The difficulty of this site is that it asks a binder for two kinds of chemistry at once. The target is glutaredoxin, a small redox enzyme with a Cys-Gly-Tyr-Cys active-site motif. The surface addressed here is mostly helical, and on it two tyrosines and a few small or greasy side chains sit among a cluster of acids. Beside the helices runs a glycine-rich loop carrying two arginines. A binder must therefore cover the greasy patches, answer the negative charge, and avoid setting its own positive groups against those of the target.

The binder is an antibody Fv, made of a VH and a VL domain. Everything said below about structure and binding comes from computation; none of it was measured at the bench. Residues are numbered sequentially along each chain as shown, not by an antibody numbering scheme.

Target, glutaredoxin: MKPVQIYTTPTCGYCAAAKRLLTSKGVSYAEVDVAAHPARRAEMMERAGGRRTVPQIFIDGQHVGGCDDLYELNETGKLDPMLQD

Starting Fv, VH and VL: VH: QVQLEQSGAEVKKPGSSVKVSCKASGPGRTAGFYSWVRQAPGQGLEWMGRIMIAIGIANYAQKFQGRVTFTADKSTATSYMELRSLKSEDTAVYYCARSSRRSGGYAMDVWGLGTTVTVSS VL: DIVMTQSPLSLPVIPGEPASISCRSSQSLLSSDGDFYLDWYLQKPGQSPQLLIYLASNRFSGVPDRFSGSGSGTDFTLTISRVEAEDVGVYYCLQSVEFPPYTFGGGTKLEIK

Backbone model:
């Protein structure tokens, strides 16, 4: 499985939904809580092309986007190939 | 290509509620956001809110917060708009429209034909 | 909420002549991804709205090339290089630059003289 990193906040419904989808694929993701750390939010924004919202998802270092982007990749059959070694 | 089918016209009394459906068909029908937009007679378009039917999360324009509820049935790719405590100024055509980032930002590239809701005593 | 102001409210044109419709926003529509999240829709008489232009300047599939969008920041223009009779209707701009709510302009009615 490719490494996955997700930036979140504790009460974000879209974040919870993105994590549920990743878990359903058997993916172990690294979660970064940006509510507690301004530096980690700034890091997210820099890597996500300036996007300020959560979640932001990275697969093998590549920016996938947010929850809606992740679900669209899954609906079109593109997510599984991105996750596989 | 997604296609949207809306439920039929409704006549309602003030103080009641209405629930309008929007069934999506075609590939990718559960992806993206489904917006509700209304148009009162002789007036412009008014964005009411959106729902992501894949996960059931909705966002509402402030004007409608507390009066409208969007729900979805993912198995049938159908979204619902329920507007409560109807007033005569809620008389309008209610459109559903779909957007996804694959079709260019959040632009609404597919629209239903609209559902006329008339509120009168 | 971002306020969208369209002008003119009514635009009578002679077929074959150019037309321009202005949309102004109360805040910049520039997203951090570098795009302007401004769309144009046409509602022909008795019909649902249809998408013409997305992200300020991109023609949607099937839209004739006489339609073009331009502008940046807070000022945007829809241009029709040569108006045809089938172009009559009401034109709306919409912003979607931030997390909801999205907001429409008030509309511009294009009609044949």
């Amino acid at each position: 499985m490719k490494p996955v990193q997700i930036y979140t906040t504790p009460t974000c419904g879209y974040c919870a939904a993105a994590k549920r989808l990743l878990t359903s694929k058997g993916v172990s993701y690294a979660e970064v809580d940006v509510a507690a750390h301004p530096a980690r939010r700034a890091e997210m924004m820099e890597r996500a092309g300036g996007r300020r919202t959560v979640p932001q998802i990275f697969i093998d270092g590549q920016h996938v986007g947010g929850c809606d982007d992740l679900y669209e990749l899954n609906e079109t059959g593109k997510l599984d190939p991105m996750l596989q070694d | 290509q997604v296609q949207l089918e809306q439920s039929g016209a409704e006549v309602k009394k003030p103080g009641s509620s209405v629930k309008v459906s929007c069934k999506a068909s075609g590939p990718g029908r559960t992806a993206g956001f489904y917006s509700w937009v209304r148009q009162a007679p002789g007036q412009g378009l008014e964005w009411m809110g959106r729902i992501m039917i894949a996960i059931g999360i909705a966002n509402y324009a402030q004007k409608f917060q507390g009066r409208v509820t969007f729900t979805a049935d993912k198995s049938t790719a159908t979204s619902y708009m329920e507007l409560r405590s109807l007033k005569s100024e809620d008389t309008a055509v209610y459109y559903c429209a779909r957007s996804s980032r694959r079709s260019g930002g959040y632009a609404m590239d597919v629209w239903g034909l609209g559902t006329t809701v008339t509120v009168s005593s | 909420d971002i306020v969208m102001t369209q002008s003119p409210l009514s635009l009578p044109v002679i077929p074959g002549e150019p037309a321009s419709i202005s949309c102004r926003s109360s805040q910049s529509l520039l997203s951090s991804d570098g795009d302007f999240y401004l769309d144009w829709y046409l509602q022909k008489p008795g019909q649902s709205p249809q998408l013409l232009i997305y992200l300020a300047s991109n023609r949607f599939s099937g839209v004739p090339d006489r339609f073009s969008g331009s502008g940046s920041g807070t000022d945007f223009t829809l241009t029709i290089s040569r108006v045809e009779a089938e172009d009559v209707g009401v034109y709306y701009c919409l912003q979607s630059v931030e997390f909801p709510p999205y907001t429409f302009g008030g509309g511009t009615k294009l009609e044949i003289k």

In the starting model, VH did most of the work. F33, M52, I55 and I57 covered a surface built from the target's G13, Y14, A17, C67, D68 and Y71. T30 hydrogen-bonded to the target's E75, N59 to its Y14, and R101 and R102 formed salt bridges with its D69 and E72. VL contributed less: S32 lay against G50 and F99 against Y14. Each candidate below was built on the running best, which at first was this starting design.

The first candidate carried two substitutions, I57T in CDR-H2 of VH and D33E in CDR-L1 of VL. Predicted binding was weaker, and the starting design remained the running best. I57 had rested against the target's G13 and Y14, while D33 only grazed G49. Neither new side chain was placed reliably in the model, so its contacts cannot be read. Threonine is more polar than isoleucine and may have suited the greasy contact less well, but the pair was tested together and the loss cannot be assigned to either.

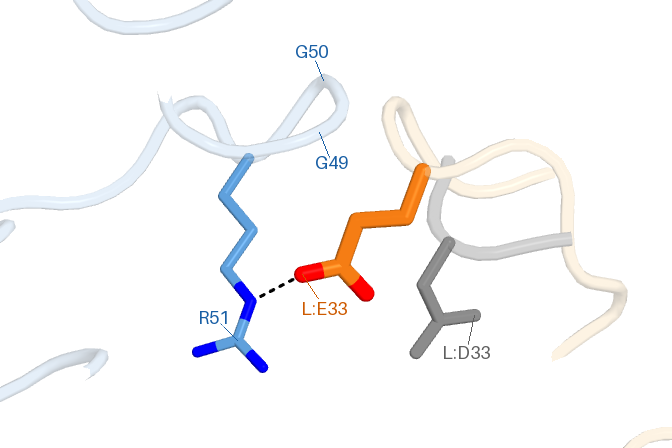
VL D33E, with the old side chain in gray, the new one in orange and the target's G49, G50 and R51 in blue. In every panel, a dashed line is a polar contact in that particular model; some don't hold up in repeat predictions, and the text doesn't count them.

Next came S32P, in CDR-L1 of VL. Predicted binding was about the same, and the substitution was not carried forward. S32 had sat against the target's G50, and the proline did likewise. Elsewhere, VH A54 gained a contact with the target's Y71 while VL F99 lost its contact with Y14. The preserved contact with G50 may be why so little changed.

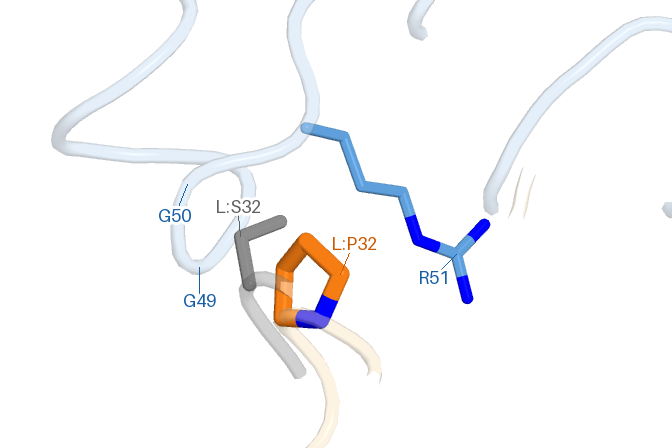
VL S32P beside the target's G49, G50 and R51.

The third candidate was D33V, again in CDR-L1 of VL. Predicted binding was essentially unchanged, and the running best stayed as it was. The aspartate had hardly met the target's G49, whereas the valine lay against both G49 and G50. The backbones of VH R29 and T30 also gained hydrogen bonds to the target's E75, and A54 reached Y71. Against that, VH R102 no longer packed on E72, and VL F99 left Y14. The gains and losses may have roughly cancelled.

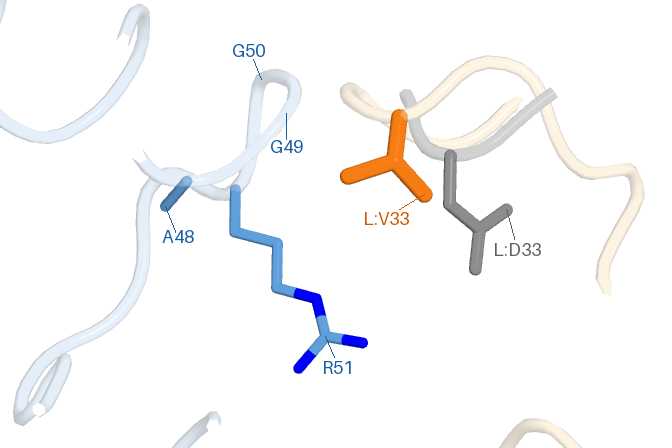
VL D33V beside the target's A48, G49, G50 and R51.

R102L, in CDR-H3 of VH, followed. Predicted binding came out level with the running best, which was kept. R102 had packed on the target's E72 and formed a salt bridge with it, but it also brought its positive charge close to K78. Leucine gave up the salt bridge and the repulsion together. It still packed on E72, and its backbone hydrogen-bonded to that residue, as did the backbone of R101. Losing an attraction and a repulsion at once may explain the even result.

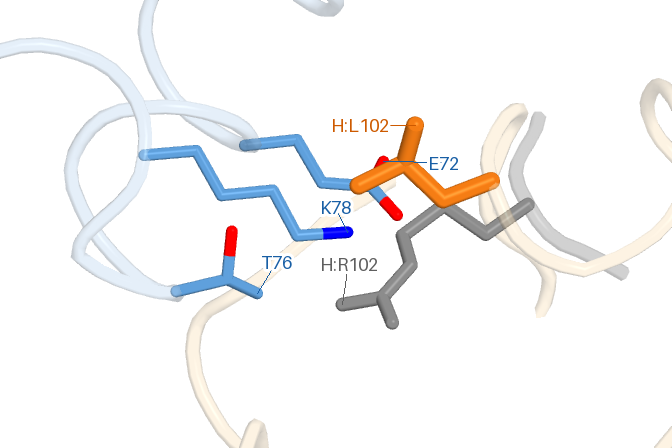
VH R102L beside the target's E72, T76 and K78.

The substitution in the next candidate was Y106I, also in CDR-H3 of VH. It left predicted binding weaker and was dropped. Y106 had only just touched the target's D68, and the isoleucine had no reliably modelled position. One plausible reason is polarity: tyrosine has a hydroxyl group that can interact with an acid, and isoleucine has nothing comparable.

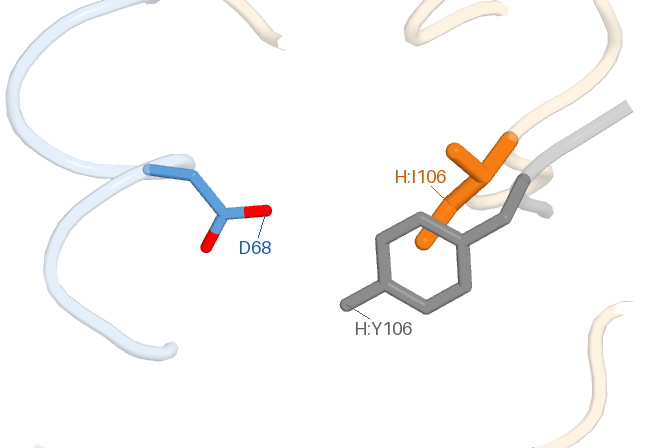
VH Y106I beside the target's D68.

Another candidate paired G28A, in CDR-H1 of VH, with S31D, in CDR-L1 of VL. Predicted binding was far stronger, and both substitutions were carried forward in a new running best. G28 had no lasting contact with the target; A28 lightly touched E72, E75 and T76. VL residue 31 met nothing steadily, either as serine or as aspartate. Around the VH change, the backbones of R29 and T30 now hydrogen-bonded to the target's E75, and T30 packed on it, while VL F99 lost Y14. The new contacts cluster near A28, which may point to the alanine, but the two substitutions were never separated and the credit stays shared.

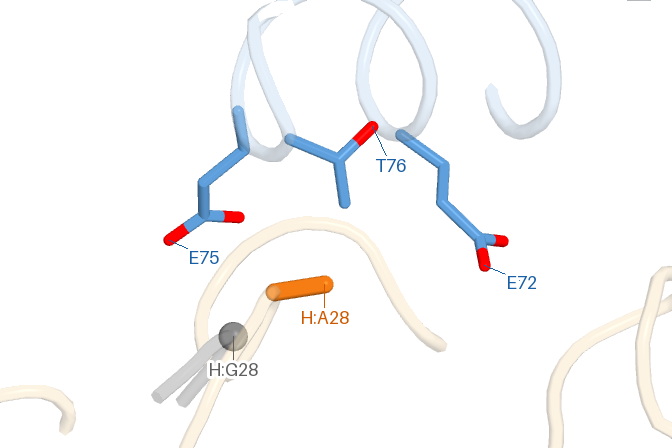
VH G28A beside the target's E72, E75 and T76.

On this new background, R50K was tried in CDR-H2 of VH. Predicted binding was far weaker, and arginine was retained. R50 had only brushed the target's Y14, and the lysine made no lasting contact at all. Both side chains are positively charged, so charge alone does not account for the drop. So large a loss from so slight a contact is not really explained by the interface.

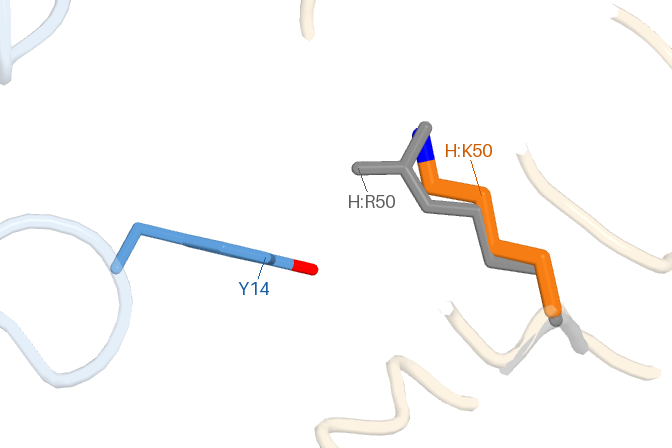
VH R50K beside the target's Y14.

Two VH substitutions then came together: A28R in CDR-H1 and R102K in CDR-H3. Predicted binding fell a long way, and neither was kept. R28 did form a salt bridge with the target's E72 and packed on T76. K102, however, lost the packing on E72 that R102 had provided and sat near K78, like charge facing like charge. T30 also stopped packing on E75 and A31 on Y71, although VL S32 now packed on G50. The added salt bridge apparently did not make up for these losses, but the pairing hides which substitution did the harm.

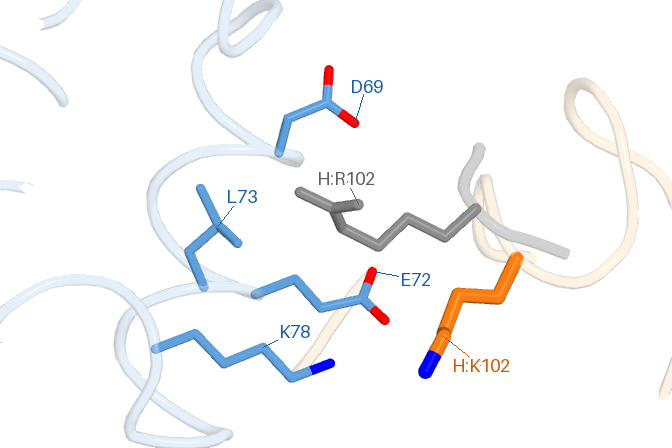
VH R102K beside the target's D69, E72, L73 and K78.

Y106G in CDR-H3 of VH and S32Q in CDR-L1 of VL made up the next candidate. Predicted binding was weaker, and the running best stood. Glycine has no side chain, and the light touch of Y106 on the target's D68 disappeared. In VL, the side chain of S32 had hydrogen-bonded to the backbone of G50; the longer glutamine packed on M45, G50 and R52 instead. VH S100 lost a hydrogen bond to E72, and R102 its packing there. The loss of the tyrosine may have contributed, since Y106I had also been weaker, but this candidate does not isolate it.

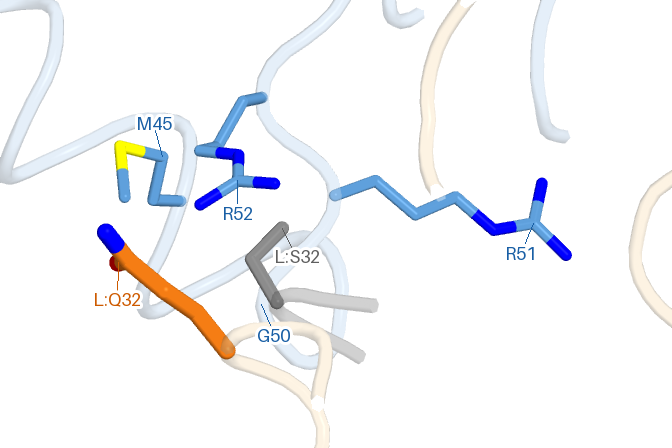
VL S32Q beside the target's M45, G50, R51 and R52.

The following candidate joined A31G, in CDR-H1 of VH, to R50N, in CDR-H2 of the same chain. Predicted binding was far weaker, and both were discarded. A31 had packed on the target's Y71 and E72, with its backbone hydrogen-bonded to E75. Glycine kept only the backbone bond, and T30 lost its packing on E75. N50 had no lasting contact. Because R50K had been costly by itself, the change at position 50 probably took part, while the share due to A31G remains unknown.

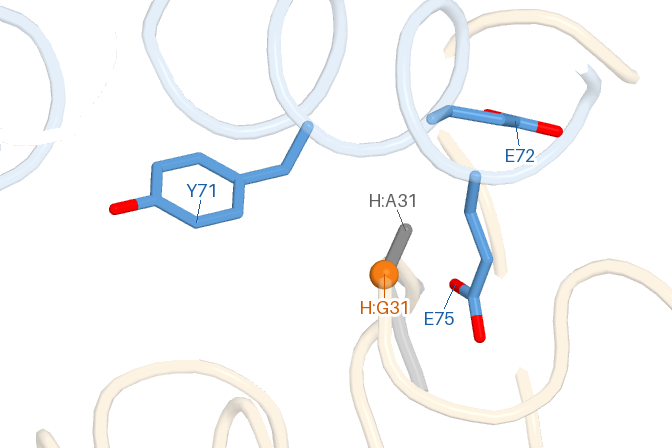
VH A31G beside the target's Y71, E72 and E75.

I55V, in CDR-H2 of VH, was the next substitution. Predicted binding was stronger, and valine entered the running best. Both side chains packed on the target's Y14, A17 and Y71, so the list of contacts does not account for the gain. The slightly smaller valine may simply have fitted better among these residues.

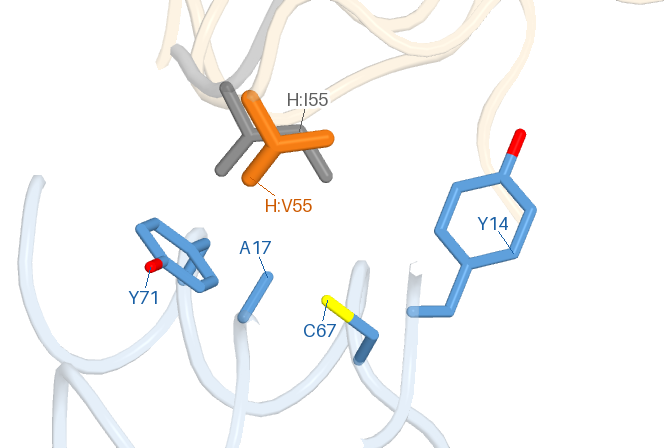
VH I55V beside the target's Y14, A17, C67 and Y71.

M52N, also in CDR-H2 of VH, was then tested. Predicted binding was far weaker, and methionine stayed. M52 had covered the target's Y14, C67, D68 and Y71, more residues than any neighboring side chain in its loop. The asparagine had no dependable position in the model. Being shorter and polar, it was probably a poor replacement for a long, greasy side chain at this spot.

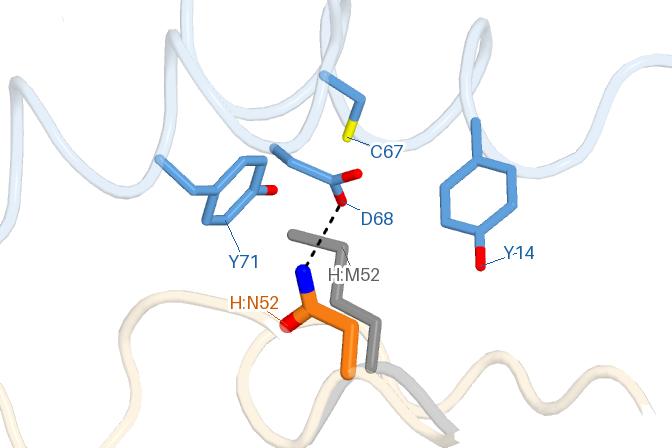
VH M52N beside the target's Y14, C67, D68 and Y71.

In the same loop, A54L was tried. Predicted binding dropped sharply, and the running best was unchanged. A54 had packed on the target's Y71; the leucine packed on Y71 and also on E75. Yet the whole binder shifted in the model. A28 came away from E72, and T30 lost both its backbone hydrogen bond to E75 and its packing there, while R101 gained packing on D69. The larger side chain may have been too bulky for this position, gaining one contact at the expense of its neighbors.

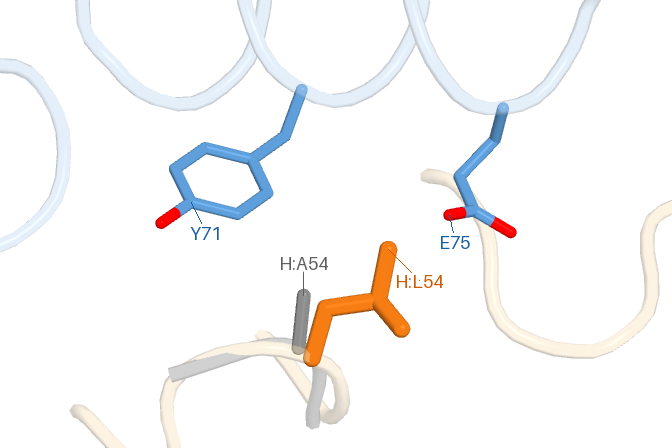
VH A54L beside the target's Y71 and E75.

S99A, in CDR-H3 of VH, came next. Predicted binding was stronger, and the alanine was carried forward. Neither serine nor alanine had a steady contact with the target, so any benefit must have been indirect. Elsewhere in the loop, R101 gained a salt bridge with the target's D68, the backbone of S103 a hydrogen bond to R51, and Y106 a hydrogen bond to D68, while R102 lost its packing on E72. The substitution may have let the loop settle differently, though the contacts cannot show how.

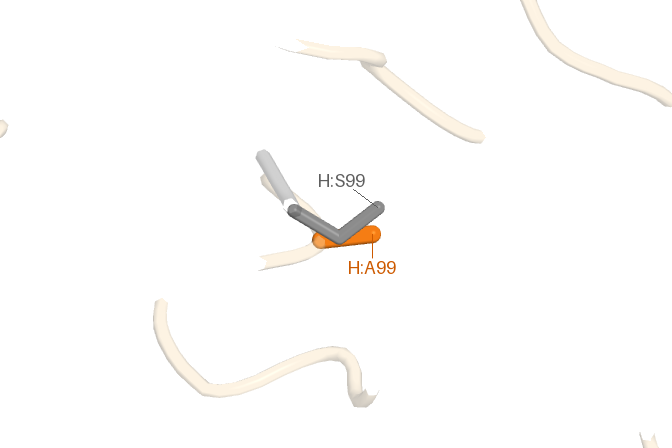
VH S99A, with no target residue close enough to be drawn.

At position 31 in CDR-H1 of VH, the candidate A31K was examined. Predicted binding was far weaker, and alanine was kept. The lysine packed on the target's E72 and formed a salt bridge with it. In exchange, the contact with Y71 and the residue's own backbone hydrogen bond to E75 were lost, as were A28's packing on E72 and T30's backbone bond to E75 and packing there. One new charge pair apparently could not repay the loss of so many close contacts.

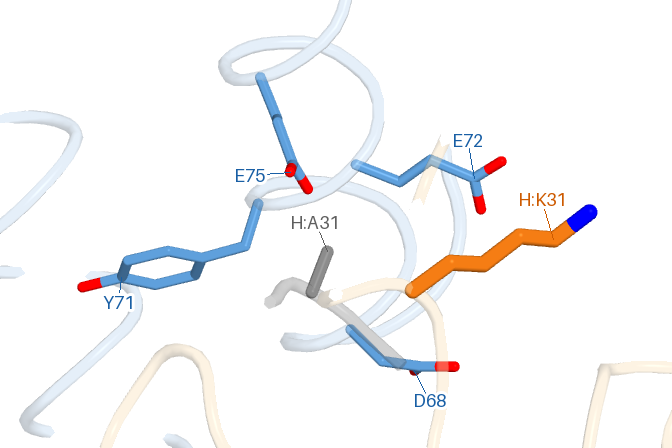
VH A31K beside the target's D68, Y71, E72 and E75.

I57V, in CDR-H2 of VH, was also tested. Predicted binding was weaker, and isoleucine remained. Both side chains packed on the target's G13 and Y14, so the contacts alone do not separate them. Valine is smaller, and may have filled the space less completely.

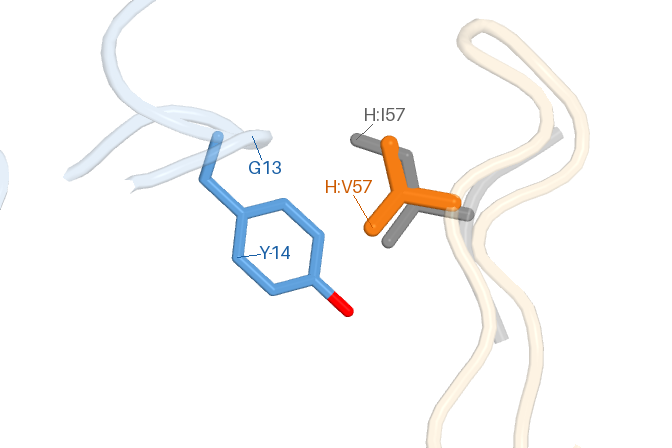
VH I57V beside the target's G13 and Y14.

The best design overall was therefore the one that had taken up G28A, I55V and S99A in VH and S31D in VL. Its predicted binding was far stronger than that of the starting design, and its interface was modelled with confidence.

Final Fv, VH and VL: VH: QVQLEQSGAEVKKPGSSVKVSCKASGPARTAGFYSWVRQAPGQGLEWMGRIMIAVGIANYAQKFQGRVTFTADKSTATSYMELRSLKSEDTAVYYCARASRRSGGYAMDVWGLGTTVTVSS VL: DIVMTQSPLSLPVIPGEPASISCRSSQSLLDSDGDFYLDWYLQKPGQSPQLLIYLASNRFSGVPDRFSGSGSGTDFTLTISRVEAEDVGVYYCLQSVEFPPYTFGGGTKLEIK

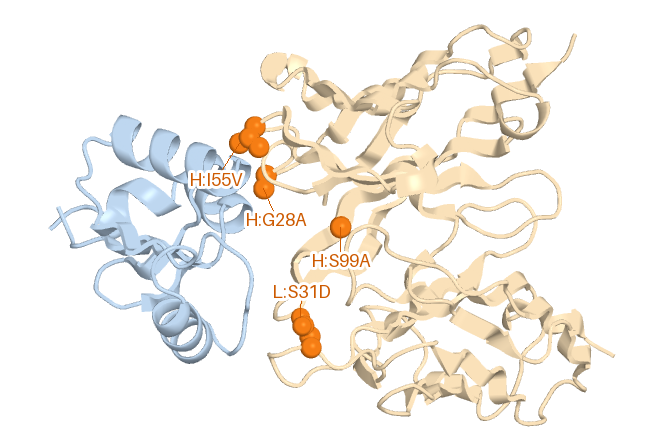
The whole final complex, with the target in pale blue, the binder in pale orange and the side chains that differ from the start as orange spheres.

Taken together, the predictions favor a binder that meets this target mainly through VH. At the center, CDR-H2 should offer greasy side chains matched in size to their places: methionine at 52, valine at 55 and isoleucine at 57, set against the target's Y14, A17, C67 and Y71. Asparagine at 52 was costly, and swapping isoleucine for valine helped at 55 but hurt at 57, so size has to be judged position by position.

Where CDR-H1 and CDR-H2 meet the target's Y71, E72 and E75, small side chains are favored. Alanine at 54 was far better than leucine, and alanine at 31 far better than lysine. Alanine at 28 belonged to a successful pair, so its own share is unproven. The acids invite positive charge, but a new salt bridge is a poor bargain if it disturbs the close contacts around T30.

R50 is best left alone, even though its contacts do not explain why. In CDR-H3, the predictions favor tyrosine at 106, near the target's D68, and alanine at 99. R101 formed salt bridges with D68 and D69 in the final model, but no replacement was tried there. Position 102 accepted leucine in the starting design; lysine there was tested only alongside A28R, in a candidate that fared badly.

VL appears more forgiving. Proline at 32 and valine at 33 changed little, while glutamine at 32 and glutamate at 33 were seen only in weaker pairs. Aspartate at 31 formed a salt bridge with the target's R52 in the final model, a sensible match of charge, though its separate contribution was never isolated.